# Mutating a minibinder against the C-terminal domain of CinA type S

The surface this binder covers, on the C-terminal domain of bacterial CinA type S, is a stretch of exposed β-strand and the helices beside it. The binder has 65 residues and meets it with two helices and a loop.

Target: MDPRLDAEALAGVIGTDFQARTRRLLHQLSGTGRMLATAESCTGGLLASLFTDIPGASHVLDRGLVVYSLRAKQDLLGVPEEMLETHGAVSKPVAVAMAEALVRQDGPDIGVSITGYADTGPEPGLVHMAVAHAGGDTVHRVRRFGTVGRGAVRLRTLSAALDLLEETL

Starting binder: SKEAEFLKALYKNNPAFRAWVEKHQDNLDQMSDAQFVQVLKEAREEFIEFLKFKGLNGELEAALS

Folding the sequences together gives this model.
Amino acid sequence: MDPRLDAEALAGVIGTDFQARTRRLLHQLSGTGRMLATAESCTGGLLASLFTDIPGASHVLDRGLVVYSLRAKQDLLGVPEEMLETHGAVSKPVAVAMAEALVRQDGPDIGVSITGYADTGPEPGLVHMAVAHAGGDTVHRVRRFGTVGRGAVRLRTLSAALDLLEETL
Amino acid sequence: SKEAEFLKALYKNNPAFRAWVEKHQDNLDQMSDAQFVQVLKEAREEFIEFLKFKGLNGELEAALS
Repeated sequence: MDPRLDAEALAGVIGTDFQARTRRLLHQLSGTGRMLATAESCTGGLLASLFTDIPGASHVLDRGLVVYSLRAKQDLLGVPEEMLETHGAVSKPVAVAMAEALVRQDGPDIGVSITGYADTGPEPGLVHMAVAHAGGDTVHRVRRFGTVGRGAVRLRTLSAALDLLEETL
Repeated sequence: SKEAEFLKALYKNNPAFRAWVEKHQDNLDQMSDAQFVQVLKEAREEFIEFLKFKGLNGELEAALS
């Protein structure tokens, strides 16, 4: 193992396009004094890790929550139990509620949510995401990646989440 | 159905909507007809949300027709 592994070594594992895109978003947010928070399920913290892999991210990333279970979505984000029961965790209402909860906790200006099926479940490759803005609108996106494997779904989800951020900043 | 026919016509005849679908969804050529129609329905909803967010009223009116 190379003992000189740099702080941006994640780009070599995931791909250099993610590093460049994340750096641009980070600079844009820093330049406007805005803070970001993330809430992730199937991506397991990878979206937050893209930001933390870049030096200076502490000025932009407020928090990253991994809310893998239904209980975690309720406990940490206040997603109503009835909403989870009615629509399921991988749904538009839940993705929107997760993103909006991040903004309502005071501090972050922008909340990004991801809830999806990476490999198992009723529809592997179904992913819902949303971007919420303090004092503004929430924009939702659904993607249906199909049964392309856990890793591929996770990587495609990261790209789609960055797309949504790029379109709404 | 009438909804399916509308969505397919929108995809065929609205270049902005077609570009939106093709930019934001992979593997379109591997989908069944039913899957494709569902994707178009969801893409239309997302496209409308985006147009409203950007204040693009002319494009919004065309997408709602």

The target's strand runs from D137 to R144, with H133 nearby, while its helices contribute K92, D163, E167 and T168. All structures and changes in binding here are computed, not measured. Mutations are always in the binder, and each design is compared with its parent, the best design so far.

## E49L/K54H

Judged against the starting binder, E49L/K54H confers greatly diminished predicted binding. In the parent's third helix, E49 forms a salt bridge with target K92 and hydrogen-bonds to the H140 backbone, while K54 bonds to the E167 backbone. Leucine has no polar group and histidine has less reach than lysine, but the variant has no reliable pose to check this against.

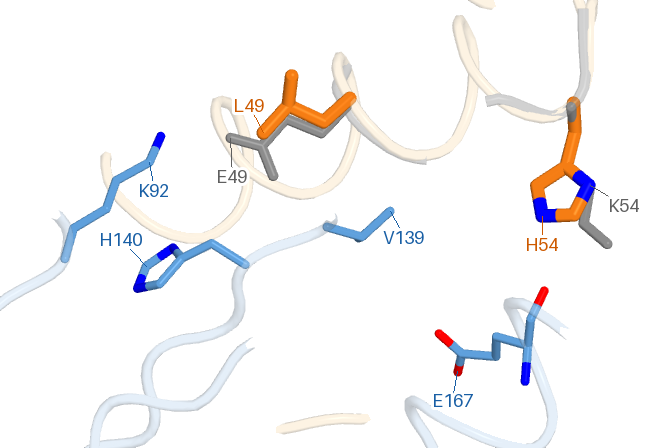
E49L/K54H overlaid on the parent's pose near target K92, H140 and E167, with old side chains gray, new ones orange and target residues blue. In every panel, a dashed line is a polar contact in that particular model; the discussion ignores those that don't recur across predictions.

## Q38K/E49S

With Q38K/E49S, the binder is predicted to grip the target worse. Serine gives up the links to target K92 and H140 and only grazes V139. On the same helix, K38 now lies against target R144, putting two positive charges together. Either could outweigh a new salt bridge from binder K23 to E167.

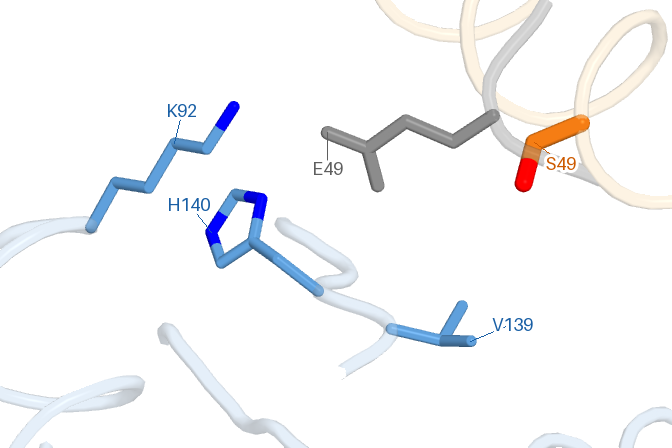
E49S beside target K92, V139 and H140.

## E42D/F53M

The binding outlook for E42D/F53M is likely negative. D42 keeps the third helix's contact with target V142 and its salt bridge to R144. However, F53 rested on target V139 and T168, which methionine merely brushes, and binder E49 loses its K92 and H140 links. A flexible chain may fill this patch less well than a ring.

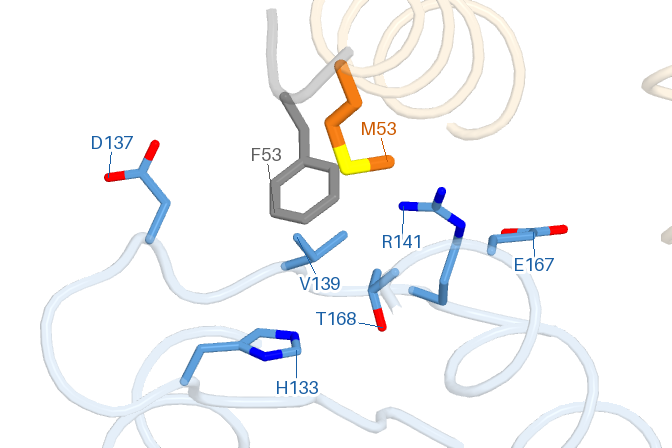
F53M among target V139, R141, E167 and T168.

## N27G/E46N

Modeling suggests that the binder gains affinity with N27G/E46N. Loop residue N27 hardly reached the target, and glycine makes no lasting contact. In the third helix, N46 gives up glutamate's salt bridge to target R141 but keeps the V142 backbone hydrogen bond and nestles against both residues.

Binder E42 switches its salt bridge from R144 to R143 and K23 pairs with E167, though Q25 and E49 lose hydrogen bonds to the strand. The shorter amide may fit the strand better, or glycine may relax the loop. This becomes the parent.

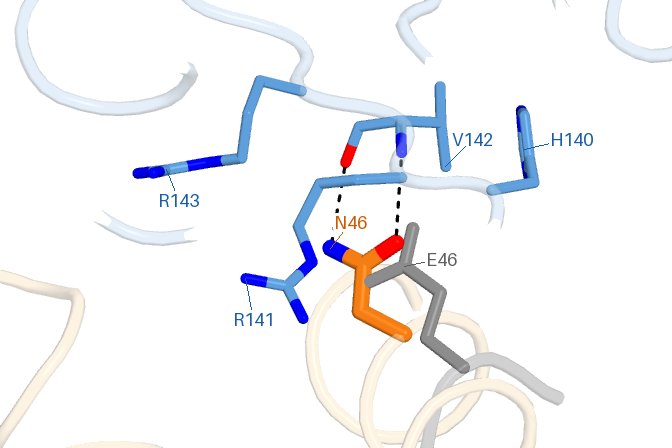
E46N against target R141, V142 and R143.

## W20F/F50L

Carrying W20F/F50L, the binder is improved in predicted binding. Both side chains shrink but keep their partners: F20, in the second helix, lies on target R141, and L50, in the third, on E167. Binder E49 also regains its H140 backbone bond. Less bulk may let the helices settle against the nonpolar stems of these charged residues. Both mutations carry forward.

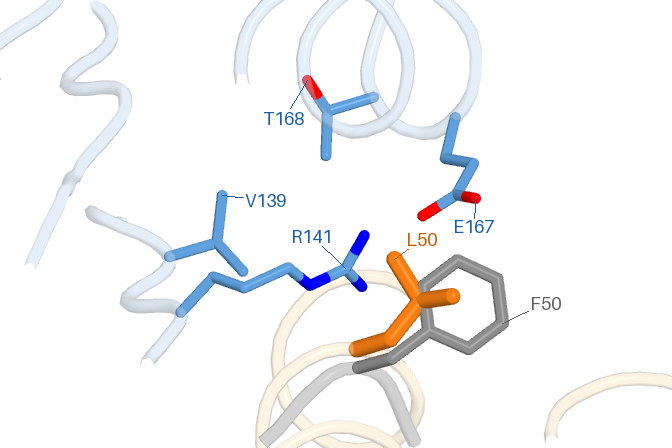
F50L near target V139, R141 and E167.

## E42D/N46D

Applied to this parent, E42D/N46D is predicted to be detrimental to binding. E42 formed a salt bridge with target R143 and bonded to the R144 backbone. The shorter aspartate loses both and pairs with the R144 side chain instead. D46 keeps the V142 backbone bond and adds one to H140, but no longer lies against V142. Lost reach at 42 or added charge at 46 could be responsible.

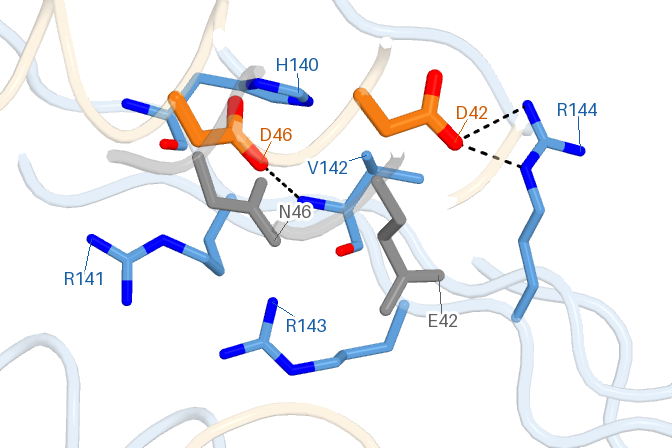
E42D/N46D along target H140 to R144.

## E42D/N46Q

Against the parent, E42D/N46Q confers sharply diminished predicted binding. D42 behaves as before, while Q46 keeps asparagine's contacts and adds hydrogen bonds to target R141 and R143. The contacts don't explain so large a drop. Since only position 46 differs from the previous design, glutamine fares worse than aspartate in this background, perhaps because it is too long.

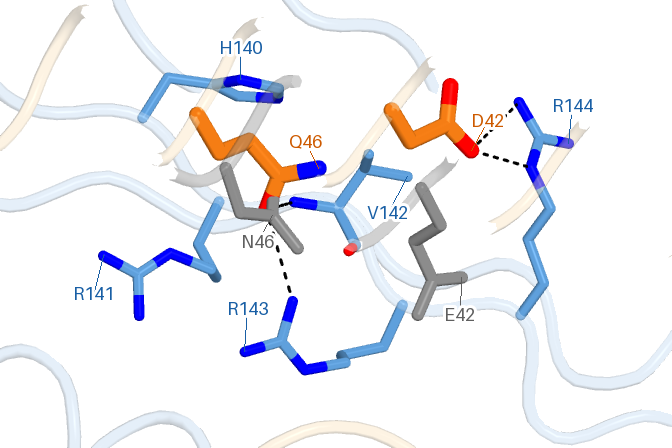
E42D/N46Q beside target R141, V142, R143 and R144.

## E42A/K54D

With E42A/K54D, the binder is expected to grip the target far worse. No dependable pose emerges. Alanine cannot replace E42's polar links to target R143 and R144. K54 only skims target E167 in this parent, but aspartate there could bring like charges together.

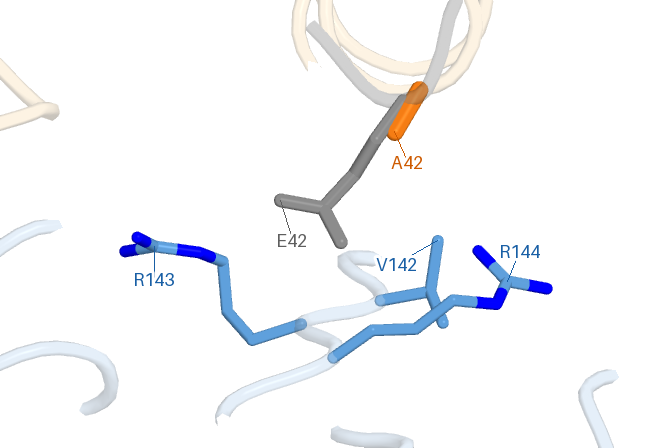
E42A overlaid on the parent's pose near target V142, R143 and R144.

## P15A/Q25Y

For P15A/Q25Y, the binding outlook is likely positive. Loop residue Q25 scarcely met target R143, whereas tyrosine lies against it, a pairing that suits an aromatic ring and arginine's flat end. Binder H24 also gains a hydrogen bond to D163, and E42 closes against R144. Position 15, in the second helix, has no stable target contact either way, so any effect there is probably indirect. This is the new parent.

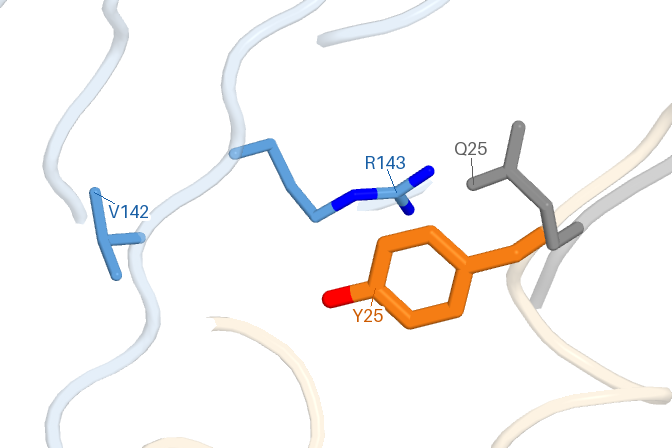
Q25Y beside target V142 and R143.

## E49H/L50Y

Modeling suggests that the binder loses much of its affinity with E49H/L50Y. Histidine removes the negative charge facing target K92, and tyrosine adds bulk and a hydroxyl where L50 meets E167. The model finds no convincing pose, so both explanations are tentative.

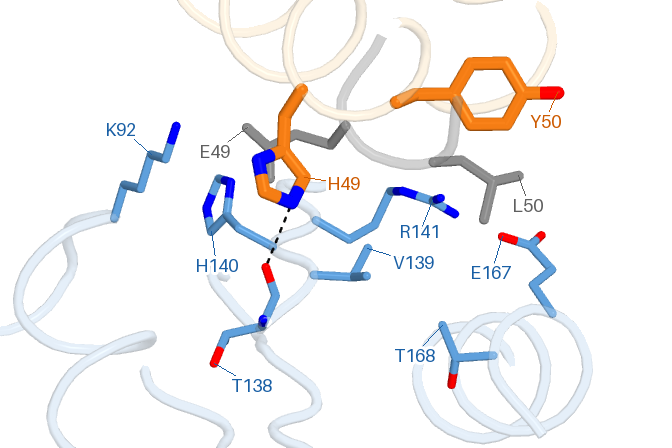
E49H/L50Y near target K92, H140 and E167.

## H24Q/F53L

Carrying H24Q/F53L, the binder is severely impaired in predicted binding. In the parent's second helix, H24 hydrogen-bonds to target D163 and E167, and through its backbone to R143. F53 covers target H133, D137, V139 and T168. Glutamine may miss histidine's geometry and leucine may underfill that patch, though the variant's placement is uncertain.

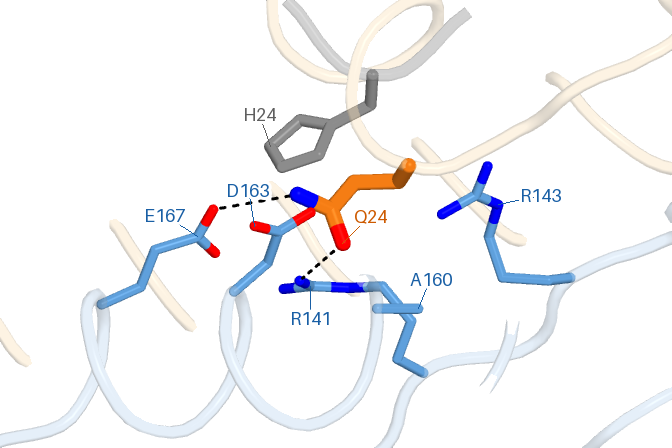
H24Q near target R143, D163 and E167.

## K23R/E49Q

K23R/E49Q is predicted to be detrimental to binding. Arginine keeps the second helix's positive charge but loses the salt bridge to target E167. Q49 still lies on target H140, without the backbone bond or the K92 salt bridge. Even conservative swaps appear to upset these charge pairs.

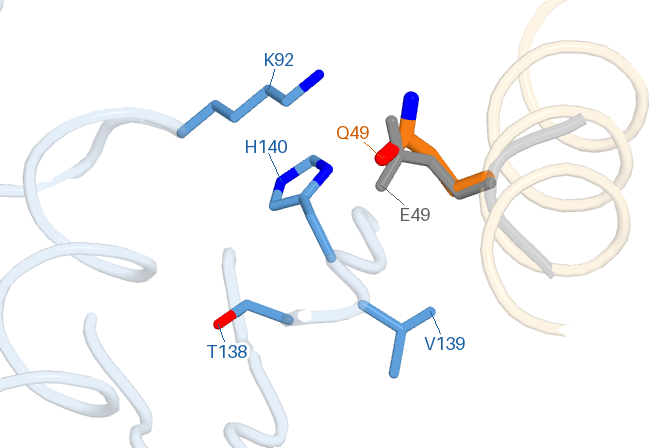
E49Q beside target K92 and H140.

## F20E/E49Y

Judged against the parent, F20E/E49Y confers much weaker predicted binding. Glutamate at 20 might seem a match for target R141, but it removes the ring resting there and may disturb the binder's own packing. Tyrosine at 49 offers target K92 no countercharge. No pose is firm enough to confirm either reading.

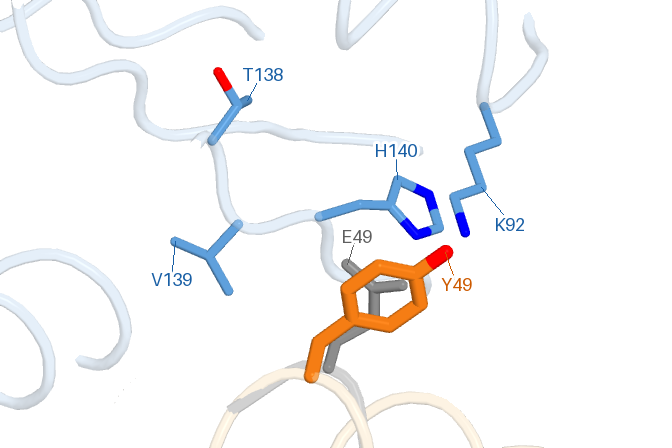
E49Y overlaid on the parent's pose near target K92 and H140.

## N46Q/F53N

With N46Q/F53N, the binder is predicted to grip the target much worse. It has no well-defined pose. Glutamine again lengthens the side chain facing target R141 and V142, while the small, polar N53 probably cannot cover V139 and T168 as phenylalanine does.

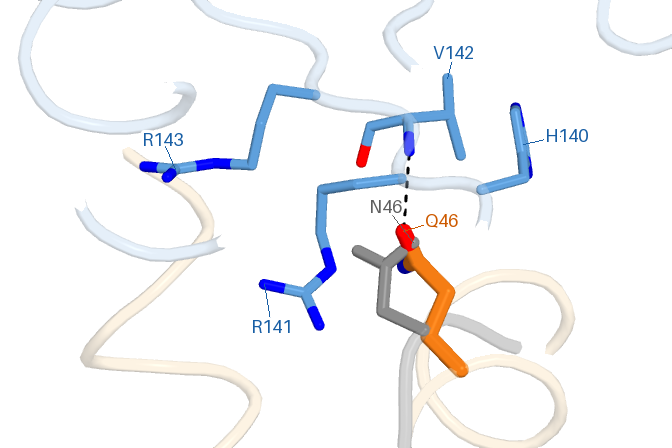
N46Q along target H140 to R143.

## Y25D/F53T

The binding outlook for Y25D/F53T is likely strongly negative. Both mutations remove rings, one from target R143 and one from the patch around V139. Aspartate could in principle pair with R143, but no credible pose appears.

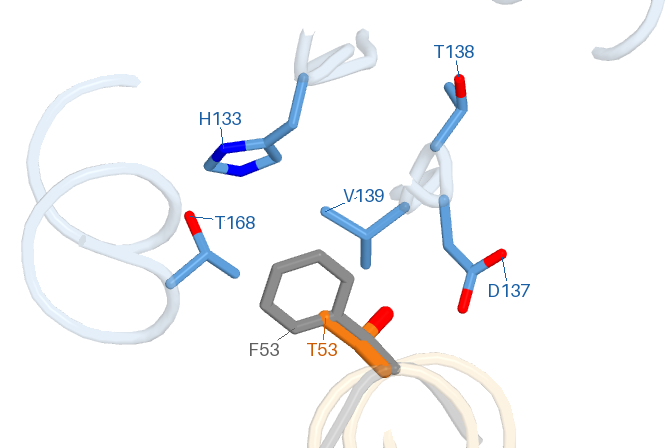
F53T overlaid on the parent's pose near target H133, D137, V139 and T168.

## E49P/K54F

Modeling suggests a large loss of affinity with E49P/K54F, and the pose is unresolved. Proline removes the charge facing target K92 and probably distorts the third helix. Phenylalanine cannot replace the side-chain hydrogen bond that K54 offers the target's E167 backbone.

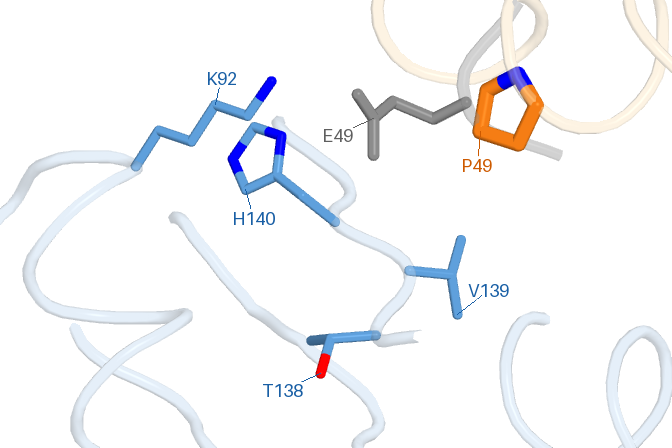
E49P overlaid on the parent's pose near target K92 and H140.

## What this target wants

The best design carries P15A/W20F/Q25Y/N27G/E46N/F50L. Its predicted binding is far better than the starting binder's, and its interface is modeled with confidence.

Final binder: SKEAEFLKALYKNNAAFRAFVEKHYDGLDQMSDAQFVQVLKEARENFIELLKFKGLNGELEAALS

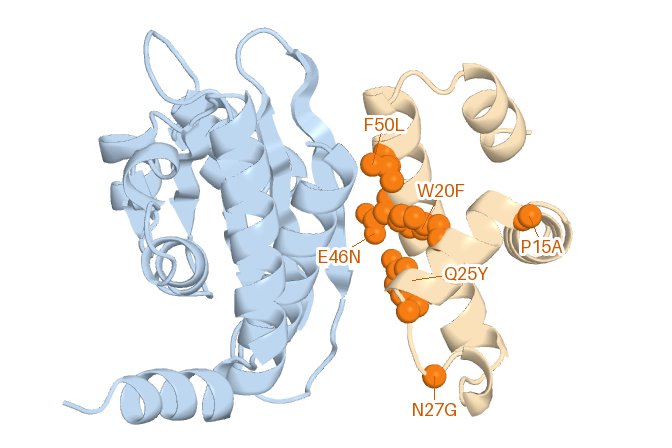
The whole final complex, with the target pale blue, the binder pale orange and side chains that differ from the start as orange spheres.

Mutations came in pairs, so individual preferences are inferences. Along the target's strand, the predictions favor glutamate at binder position 42 for R143 and R144, a short amide at 46 for the V142 backbone, and glutamate at 49 for K92 and H140. They favor rings at 20 and 25 against R141 and R143, and phenylalanine at 53 over H133, D137, V139 and T168. Around the target's acidic D163 and E167, they favor histidine at 24, lysines at 23 and 54, and a modest hydrophobe such as leucine at 50.

The predictions argue against replacing E49 or F53, shortening E42, or putting glutamine at 46. Adding acids just because the strand is rich in arginine also looks unpromising, since the designs that introduce one at 20, 25 or 46 are all predicted to bind worse.